Designing an antibody Fv against an HPr family phosphocarrier protein

The target was an HPr family phosphocarrier protein from an Oscillospiraceae bacterium.

Target sequence (residues named without a prefix): MTIRFASVNDIKEFVSIATVQPFSIRVDDGEHCVNATSFMEMCTLDFRKPLAVDAGSAENEAQLALAAQNYIAS

Starting Fv (heavy chain H: and light chain L:, each numbered sequentially): VH: EVQLQESGPSLVKPSQTLSLTCSVTGDSVTSNLWNWIRKFPGNKLEYMGYITPRGRTAYNPSLESRISITRDTSKNQYYLQLNSVTTEDTATYFCARLDIFYKAFYWGQGTTLTVSS VL: QAVVTQESALTTSPGETVTLTCRSSTGAITTDITVNWVQEKPDHLFTGLIGGISNRVPGVPARFSGSLIGDKAALTITGAQTEDEAIYFCALSSIGSFVFGGGTKLTVL

Structure prediction before any mutation:
Amino acid sequence: MTIRFASVNDIKEFVSIATVQPFSIRVDDGEHCVNATSFMEMCTLDFRKPLAVDAGSAENEAQLALAAQNYIAS
Amino acid sequence: EVQLQESGPSLVKPSQTLSLTCSVTGDSVTSNLWNWIRKFPGNKLEYMGYITPRGRTAYNPSLESRISITRDTSKNQYYLQLNSVTTEDTATYFCARLDIFYKAFYWGQGTTLTVSS
Amino acid sequence: QAVVTQESALTTSPGETVTLTCRSSTGAITTDITVNWVQEKPDHLFTGLIGGISNRVPGVPARFSGSLIGDKAALTITGAQTEDEAIYFCALSSIGSFVFGGGTKLTVL
């Protein structure tokens, strides 16, 4: 799925949501691919772009999409 | 530095609603993951649920029909409501911050609540 | 729901190294899981020691370390002290939640 952030608070929320999941979540801006549970790594992304999210399976992506609905880009 | 302080009644009757307040200093309720955890007699801990920096909530499925977590960002507080309590809800209730850097819980002092007629 | 299992009690002596373990009924604990280690001392004094798998909270003594050992999460106290006598809980992330173990009572004699 694809996500977009408008502020640092959105990044803090996404990191918090990722931290309580029992599966790997990676986020990619086209140049860097980082661990979603690392706030410092997430801050290295170009968050003005849409970001690609990989949670390892369709089931994991569905679970993450429920928790992170506000950030899903259409 | 960061301090969490629970407050509320120490005694609630069965079928009533438990309401607790967590007052936060040294950090904002919009900055990290804010949690409620309770400890039963007999040393059992139960994770109850959280509220996110943007105010989204998630709850332990066993409590989902009875629990509500809310906040007031102007007071820097977040709250627990637990409806239709029974004697099995007697516990020490903690608010806790899950830090986004260390991924660790920072705990309040706890408040003991007894459910009794 | 996962069941998280810890040793019910361990005894050690000052200066000894002791390792507490934490196991999940759902399978091996991997780097994808957020692990927490928490110390409880009398009067409900809860102190977070380790977050993630190995991130020591600032101010926690360096003798505390977290790791994965085989399929389990582990808390190691290198050179235990009498003040380390406490109950230690682990918690594992579980789909938007956490599950706590039953706690290990550590006695330091």
């Amino acid at each position: 799925m694809t996500i977009r952030f408008a502020s640092v608070n959105d990044i803090k929320e996404f990191v918090s949501i990722a931290t309580v999941q029992p599966f790997s979540i990676r986020v990619d801006d086209g140049e860097h691919c980082v661990n979603a549970t690392s706030f410092m790594e997430m801050c290295t992304l170009d968050f003005r772009k849409p970001l690609a999210v990989d949670a390892g399976s369709a089931e994991n992506e569905a679970q993450l999409a429920l928790a992170a609905q506000n950030y899903i880009a259409s | 530095e960061v301090q969490l302080q629970e407050s509320g009644p120490s005694l609630v009757k069965p079928s009533q609603t438990l309401s607790l307040t967590c007052s936060v200093t040294g950090d904002s309720v919009t900055s990290n993951l804010w949690n409620w955890i309770r400890k039963f007699p007999g040393n059992k801990l139960e994770y109850m649920g959280y509220i996110t920096p943007r105010g989204r909530t998630a709850y332990n499925p066993s409590l989902e029909s009875r629990i509500s977590i809310t906040r007031d960002t102007s007071k820097n507080q977040y709250y627990l409501q637990l409806n239709s309590v029974t004697t099995e809800d007697t516990a020490t209730y903690f608010c806790a911050r899950l830090d986004i850097f260390y991924k660790a819980f920072y705990w309040g002092q706890g408040t003991t609540l007894t459910v009794s007629s | 729901q996962a069941v998280v299992t810890q040793e019910s009690a361990l005894t050690t002596s000052p200066g000894e190294t002791v390792t507490l373990t934490c196991r999940s009924s759902t399978g091996a604990i991997t780097t994808d899981i957020t692990v927490n280690w928490v110390q409880e001392k009398p009067d409900h004094l809860f102190t977070g020691l380790i977050g993630g798998i190995s991130n020591r909270v600032p101010g926690v003594p360096a003798r505390f370390s977290g790791s994965l050992i085989g399929d389990k999460a582990a808390l190691t106290i290198t050179g235990a002290q009498t003040e380390d006598e406490a109950i230690y809980f682990c918690a594992l992330s579980s789909i938007g939640s956490f599950v706590f173990g039953g706690g290990t009572k550590l006695t330091v004699l």

All structures and binding outcomes here were computed predictions, not measurements.

1. With L:S93T applied, predicted binding was roughly maintained. The serine had rested against V20 and hydrogen-bonded to the Q21 backbone. Threonine, with its extra methyl group, traded that bond for packing against P22. Elsewhere, H:K103 gained a hydrogen bond to T19, while L:T34 lost its packing there and H:F101 lost M40. These changes may have cancelled out, and the starting design remained the reference, the design to beat.

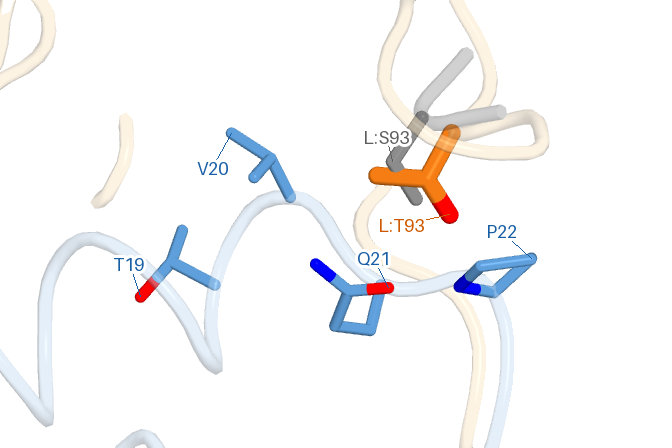
L:S93T beside target V20, Q21 and P22, with the old side chain in gray, the new one in orange and target residues in blue. Throughout, dashed lines are the polar contacts of just the one model drawn; the text goes by what most predictions agree on, which may be fewer bonds.

2. Put simply, H:R56E with L:I33A was predicted to make the binder stick less tightly. The arginine had hydrogen-bonded to the backbone of L66 and A67, whereas glutamate, unable to donate such bonds when charged, only grazed E13 and N70. The alanine gave up a faint contact with P22. Either loss could have mattered, and the pair was dropped.

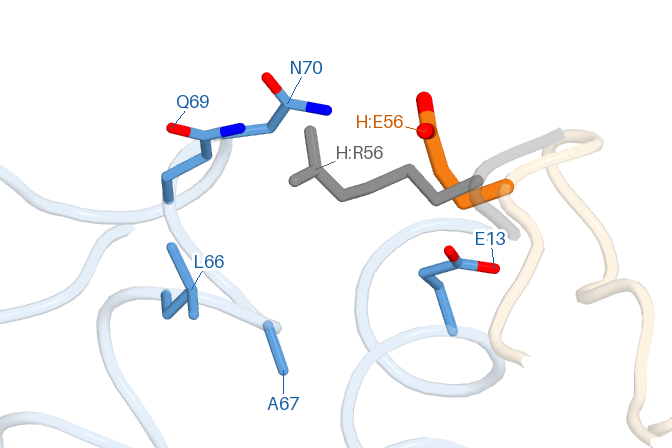
H:R56E with target E13, L66, A67 and N70.

3. For modeled binding, H:R54S was beneficial. This CDR-H2 arginine had formed a salt bridge with D10 and lain against E13. Serine gave up those contacts but kept the backbone hydrogen bond to E13 and added a side-chain bond to it, while H:P53 lost its packing on K12. A short hydroxyl group near E13 apparently suited the site better than a long, flexible charged chain. This candidate became the reference.

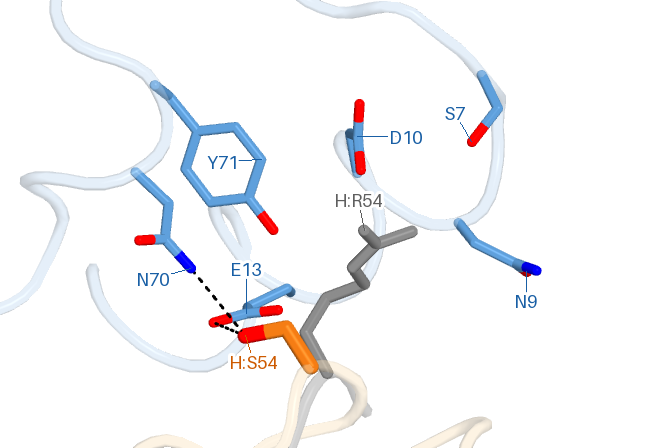
H:R54S with target D10, E13 and nearby residues.

4. When H:P53L and L:I95G were modeled together, the complex was destabilized. Leucine kept the proline's contact with E13 and reached K12 as well. In CDR-L3, however, the isoleucine had nestled against P22 and Q63, a surface that glycine only skimmed. The lost packing may have outweighed the gain, though this pair alone could not show that. The reference stood.

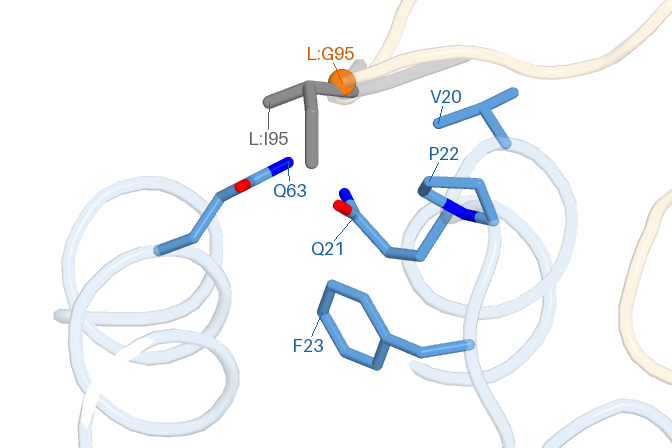
L:I95G with target V20 through F23 and Q63.

5. The variant carrying H:R56F and L:D32N had lower predicted affinity than the reference. Phenylalanine settled against L66 and A67, which the arginine only brushed in this reference. Asparagine kept the aspartate's contacts with F23 and S24 and bonded to the P22 backbone, and H:L33 reached V20. But the hydrogen bonds from L:S93 and L:G96 to the backbone of Q21 and V20 disappeared, a plausible reason for the decline. Neither substitution was kept.

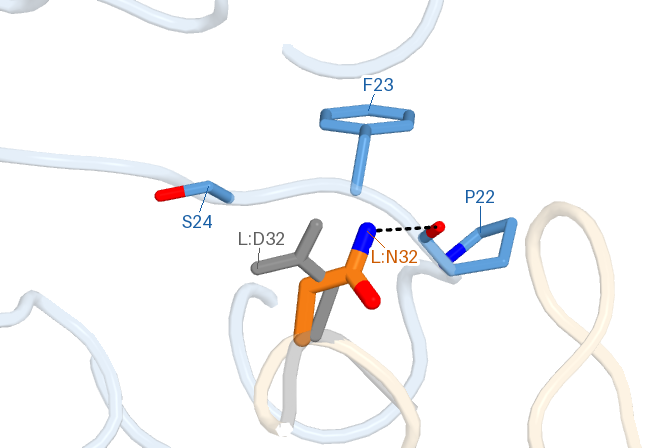
L:D32N beside target P22, F23 and S24.

6. With H:T52S applied, binding was expected to stay about the same. Serine preserved the threonine's hydrogen bond to E13 but not its packing there, which H:S54 picked up. The hydroxyl thus seemed to matter more than the methyl group. The reference did not change.

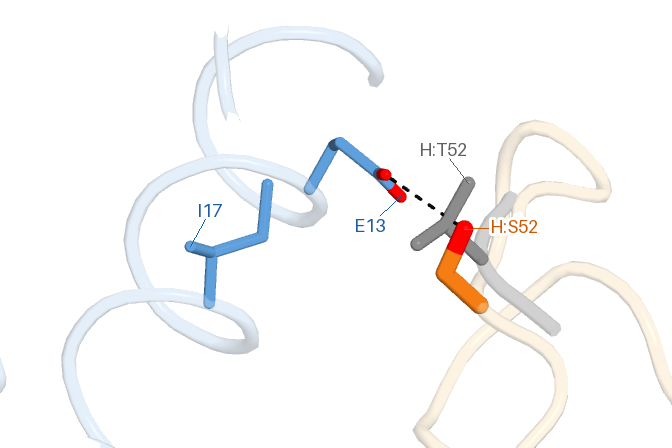
H:T52S with target E13 and I17.

7. In short, H:S31F with L:I33Q made the modeled binder hold on far less tightly. Phenylalanine leaned on K12, which the serine had hardly reached, and glutamine lay against P22 as the isoleucine had. These contacts did not explain so large a drop, and the pair was discarded.

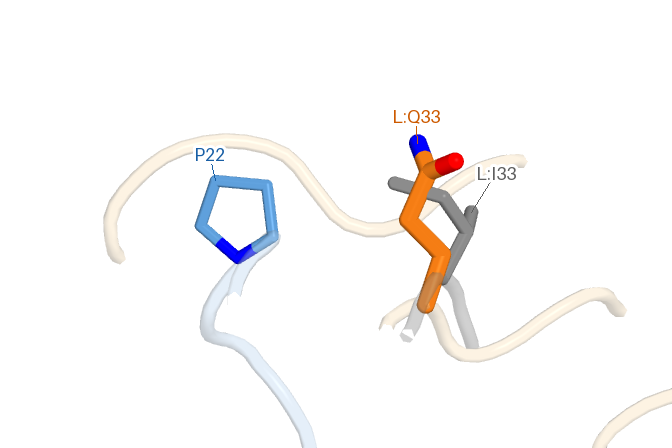
L:I33Q next to target P22.

8. For predicted binding, L:S93T, now on the reference carrying H:R54S, was harmful. Threonine again exchanged the hydrogen bond to the Q21 backbone for contact with P22. This time L:G96 also lost its backbone bond to V20, and L:D32 its packing against F23. Those further losses may explain why a previously tolerated substitution now carried a cost. The serine stayed.

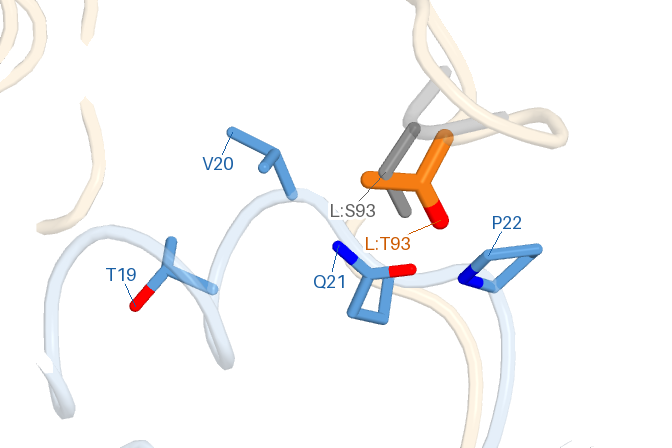
L:S93T with target T19 through P22.

9. When H:L98T and H:F101L were modeled, the complex became less stable. Both shrank hydrophobic side chains in CDR-H3. Threonine lost the leucine's light touch on T19 and V20, and H:L101 still met F39 but not M40, as the aromatic ring had. Thinner hydrophobic coverage was a likely cause, though neither substitution was tested alone. Both were set aside.

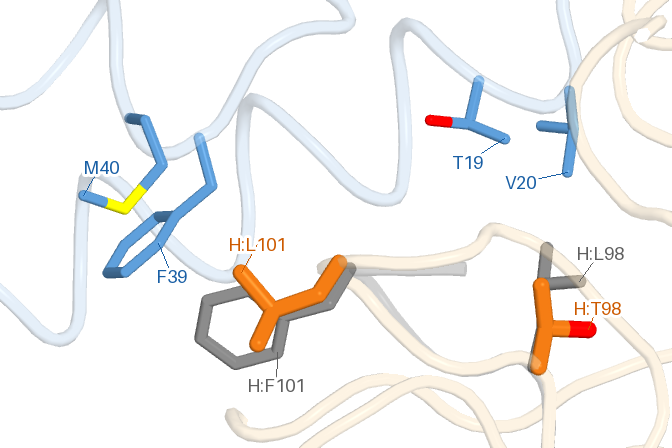
H:F101L and H:L98T with target T19, V20, F39 and M40.

10. The variant with H:Y50L and H:S54T fell far below the reference in computed affinity. The tyrosine had rested on V20, and the serine had hydrogen-bonded to E13. The candidate could not be placed reliably on the target, so there were no new contacts to interpret and no way to divide the blame. It was rejected.

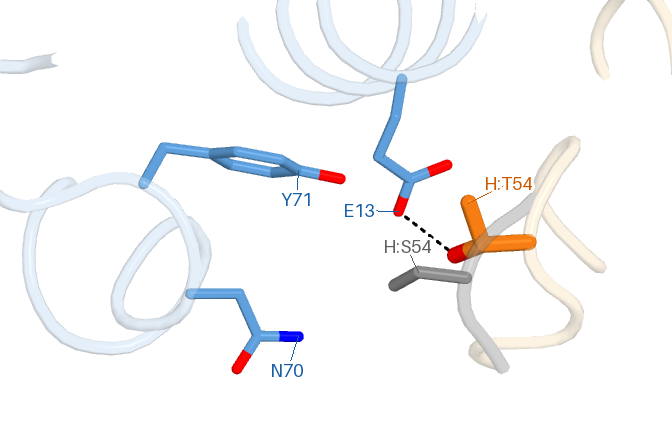
H:S54T with target E13, N70 and Y71.

11. With H:T52S and L:S97L applied, predicted binding was essentially maintained. Serine again kept the hydrogen bond to E13 while H:S54 took over the packing. The leucine, like the serine before it, only grazed V20, so its bulk added no firm contact. H:Y50 eased off V20 and L:I95 off P22, with no evident net cost. The reference was retained.

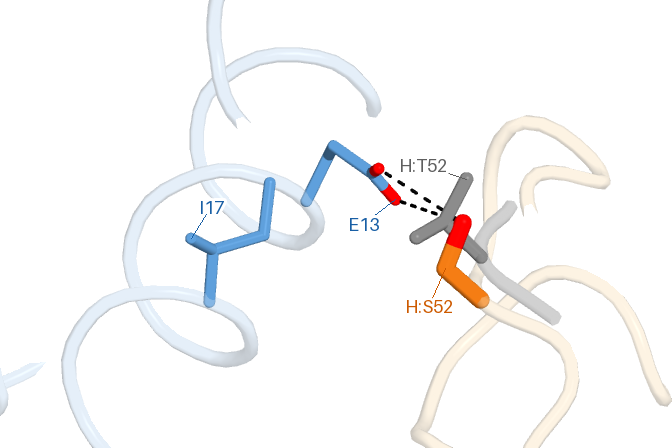
H:T52S near target E13 and I17.

12. Put simply, H:P53L alone was predicted to make the binder stick more tightly. Proline had packed only against E13, whereas leucine spanned K12 and E13, probably using the hydrocarbon stems of these charged residues. H:I100 also gained contact with V15. This candidate became the reference. It also pointed to L:I95G as the liability in candidate 4, where the same leucine had been added to the same parent.

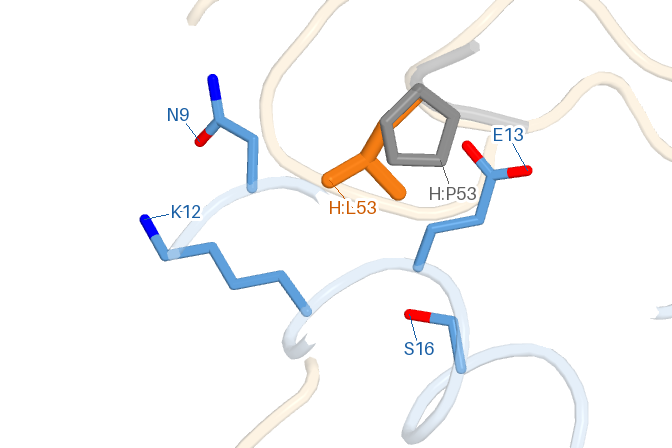
H:P53L with target N9, K12, E13 and S16.

13. For modeled binding, H:L33Y was severely harmful. The CDR-H1 leucine had sat against S16 on a target helix, and with tyrosine no trustworthy arrangement of the complex emerged. The space may have been too tight for a rigid ring. Leucine was kept.

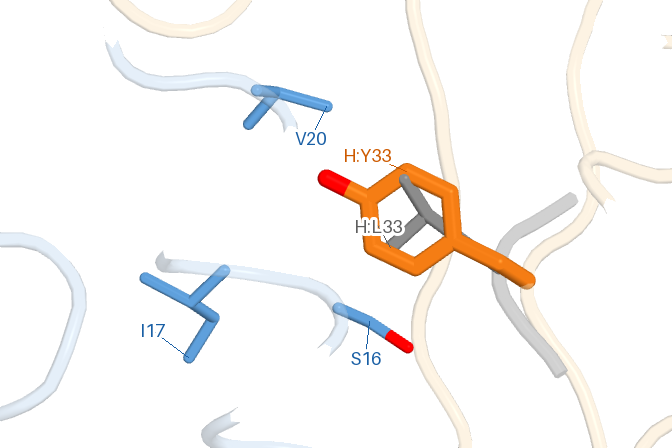
H:L33Y with target S16, I17 and V20.

14. When H:S31G was modeled, the stability of the complex was largely unaffected. Serine had only brushed K12, and glycine made no lasting contact. H:L53 lost its packing on K12 and E13, perhaps offset by H:L33 reaching V20 and H:I100 reaching S16. The substitution was not carried forward.

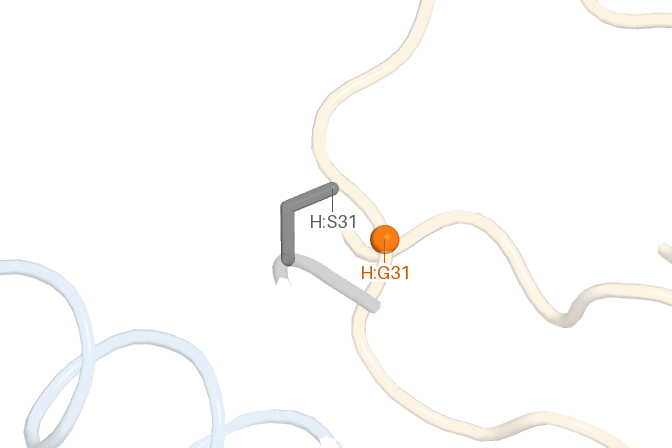
H:S31G, with the old binder laid onto the new pose and no target residue close enough to draw.

15. The variant combining H:T52S and H:F105L had higher predicted affinity than the reference. Serine both bonded to and packed against E13, as threonine had, and neither side chain at H:105 made steady contact with the target. The differences lay elsewhere: H:S31 and H:L53 gained backbone hydrogen bonds to K12 and E13, respectively, and H:L98 settled on T19. Meanwhile, H:Y50 loosened from V20, H:R56 from the L66 backbone and L:I95 from F23. Since H:T52S had been neutral on an earlier reference, H:F105L may have helped indirectly, but it was never tested alone. Both entered the new reference.

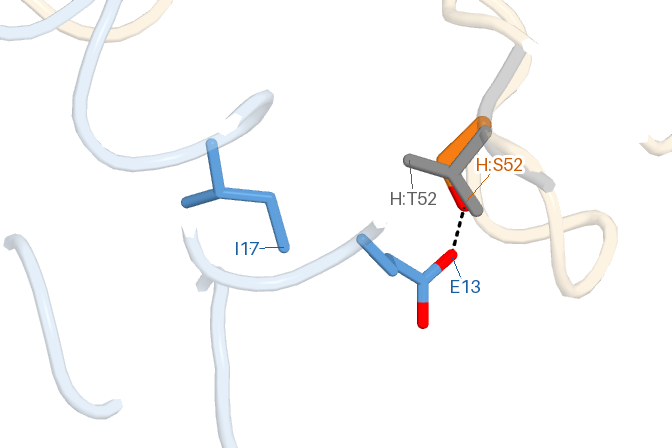
H:T52S alongside target E13 and I17.

16. With H:Y50H applied, predicted binding was reduced. Histidine pressed against V20, where tyrosine had only skimmed I17, V20 and A67. Contacts around E13 also shifted: H:R56 left Q69 for a salt bridge with it and H:S54 gained packing, but H:S52 lost its packing and H:L53 its backbone bond. Disturbing that arrangement may have cost more than the new contacts returned, and tyrosine stayed.

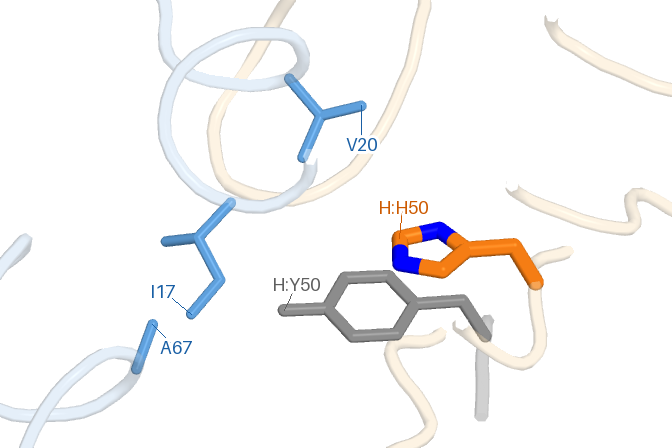
H:Y50H with target I17, V20 and A67.

17. In plain terms, H:K103F with L:I95L was predicted to make the binder stick far less tightly. Lysine had lain along T19 and T37 and hydrogen-bonded to the T37 backbone, which a phenylalanine side chain cannot do. Isoleucine had fitted against P22 and Q63, where leucine's different branching might fit less well. No dependable binding geometry was found to test either idea, and the pair was dropped.

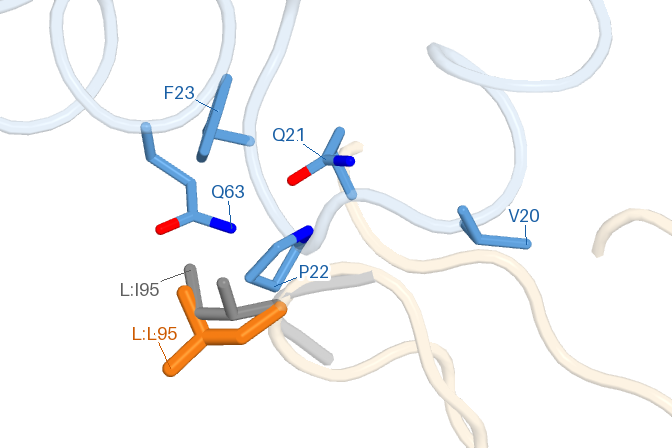
L:I95L with target V20 through F23 and Q63.

18. For computed binding, H:L33F was very harmful. Leucine had still rested on S16, but with phenylalanine the binder's position on the target became uncertain. The match with H:L33Y suggested that the trouble was the bulky ring rather than tyrosine's hydroxyl. The reference was unchanged.

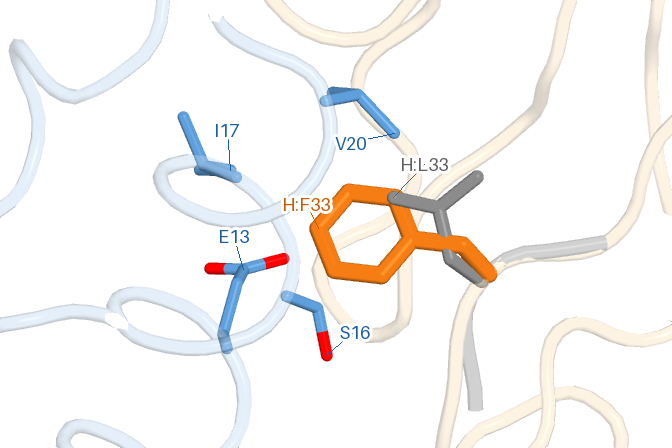
H:L33F laid onto the earlier design's pose, with target E13, S16, I17 and V20.

The best design overall was candidate 15, carrying H:T52S, H:P53L, H:R54S and H:F105L with an unchanged light chain. It was predicted to bind far better than the starting Fv, through a confidently modeled interface.

Final sequence: VH: EVQLQESGPSLVKPSQTLSLTCSVTGDSVTSNLWNWIRKFPGNKLEYMGYISLSGRTAYNPSLESRISITRDTSKNQYYLQLNSVTTEDTATYFCARLDIFYKALYWGQGTTLTVSS VL: QAVVTQESALTTSPGETVTLTCRSSTGAITTDITVNWVQEKPDHLFTGLIGGISNRVPGVPARFSGSLIGDKAALTITGAQTEDEAIYFCALSSIGSFVFGGGTKLTVL

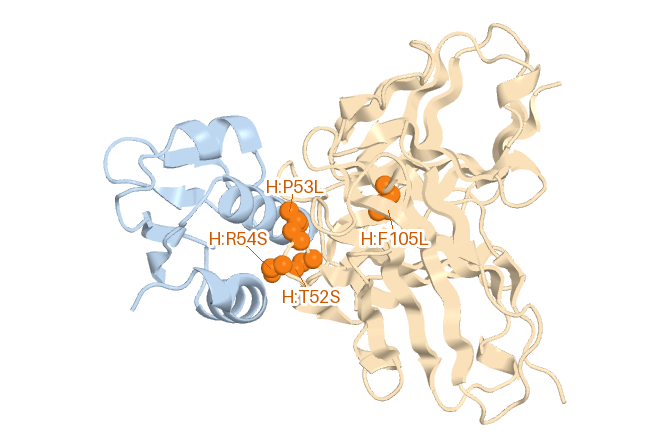
The whole final complex, with the target in pale blue, the binder in pale orange and side chains that differ from the start as orange spheres.

At the target's K12 and E13, the predictions favored small hydroxyl side chains at H:52 and H:54 to bond with the glutamate, with leucine between them at H:53. Further along the helix, they favored leucine at H:33 against S16, and tyrosine over histidine at H:50. In CDR-H3, the preferred design placed hydrophobic H:L98 on T19 and H:I100 and H:F101 on F39, with H:K103 bonding to the T37 backbone. Its light chain held the backbone from T19 to Q21 through L:T34, L:S93, L:G96 and L:S97, and set L:I95 against P22 and Q63.

The predictions argued against aromatic rings at H:33, glycine at L:95 and substitutions that broke the L:G96 backbone bond to V20. They also strongly disfavored H:S31F with L:I33Q, H:Y50L with H:S54T, and H:K103F with L:I95L, although those verdicts applied only to the pairs. Overall, they favored a close fit around E13 that left the light chain's backbone bonds intact.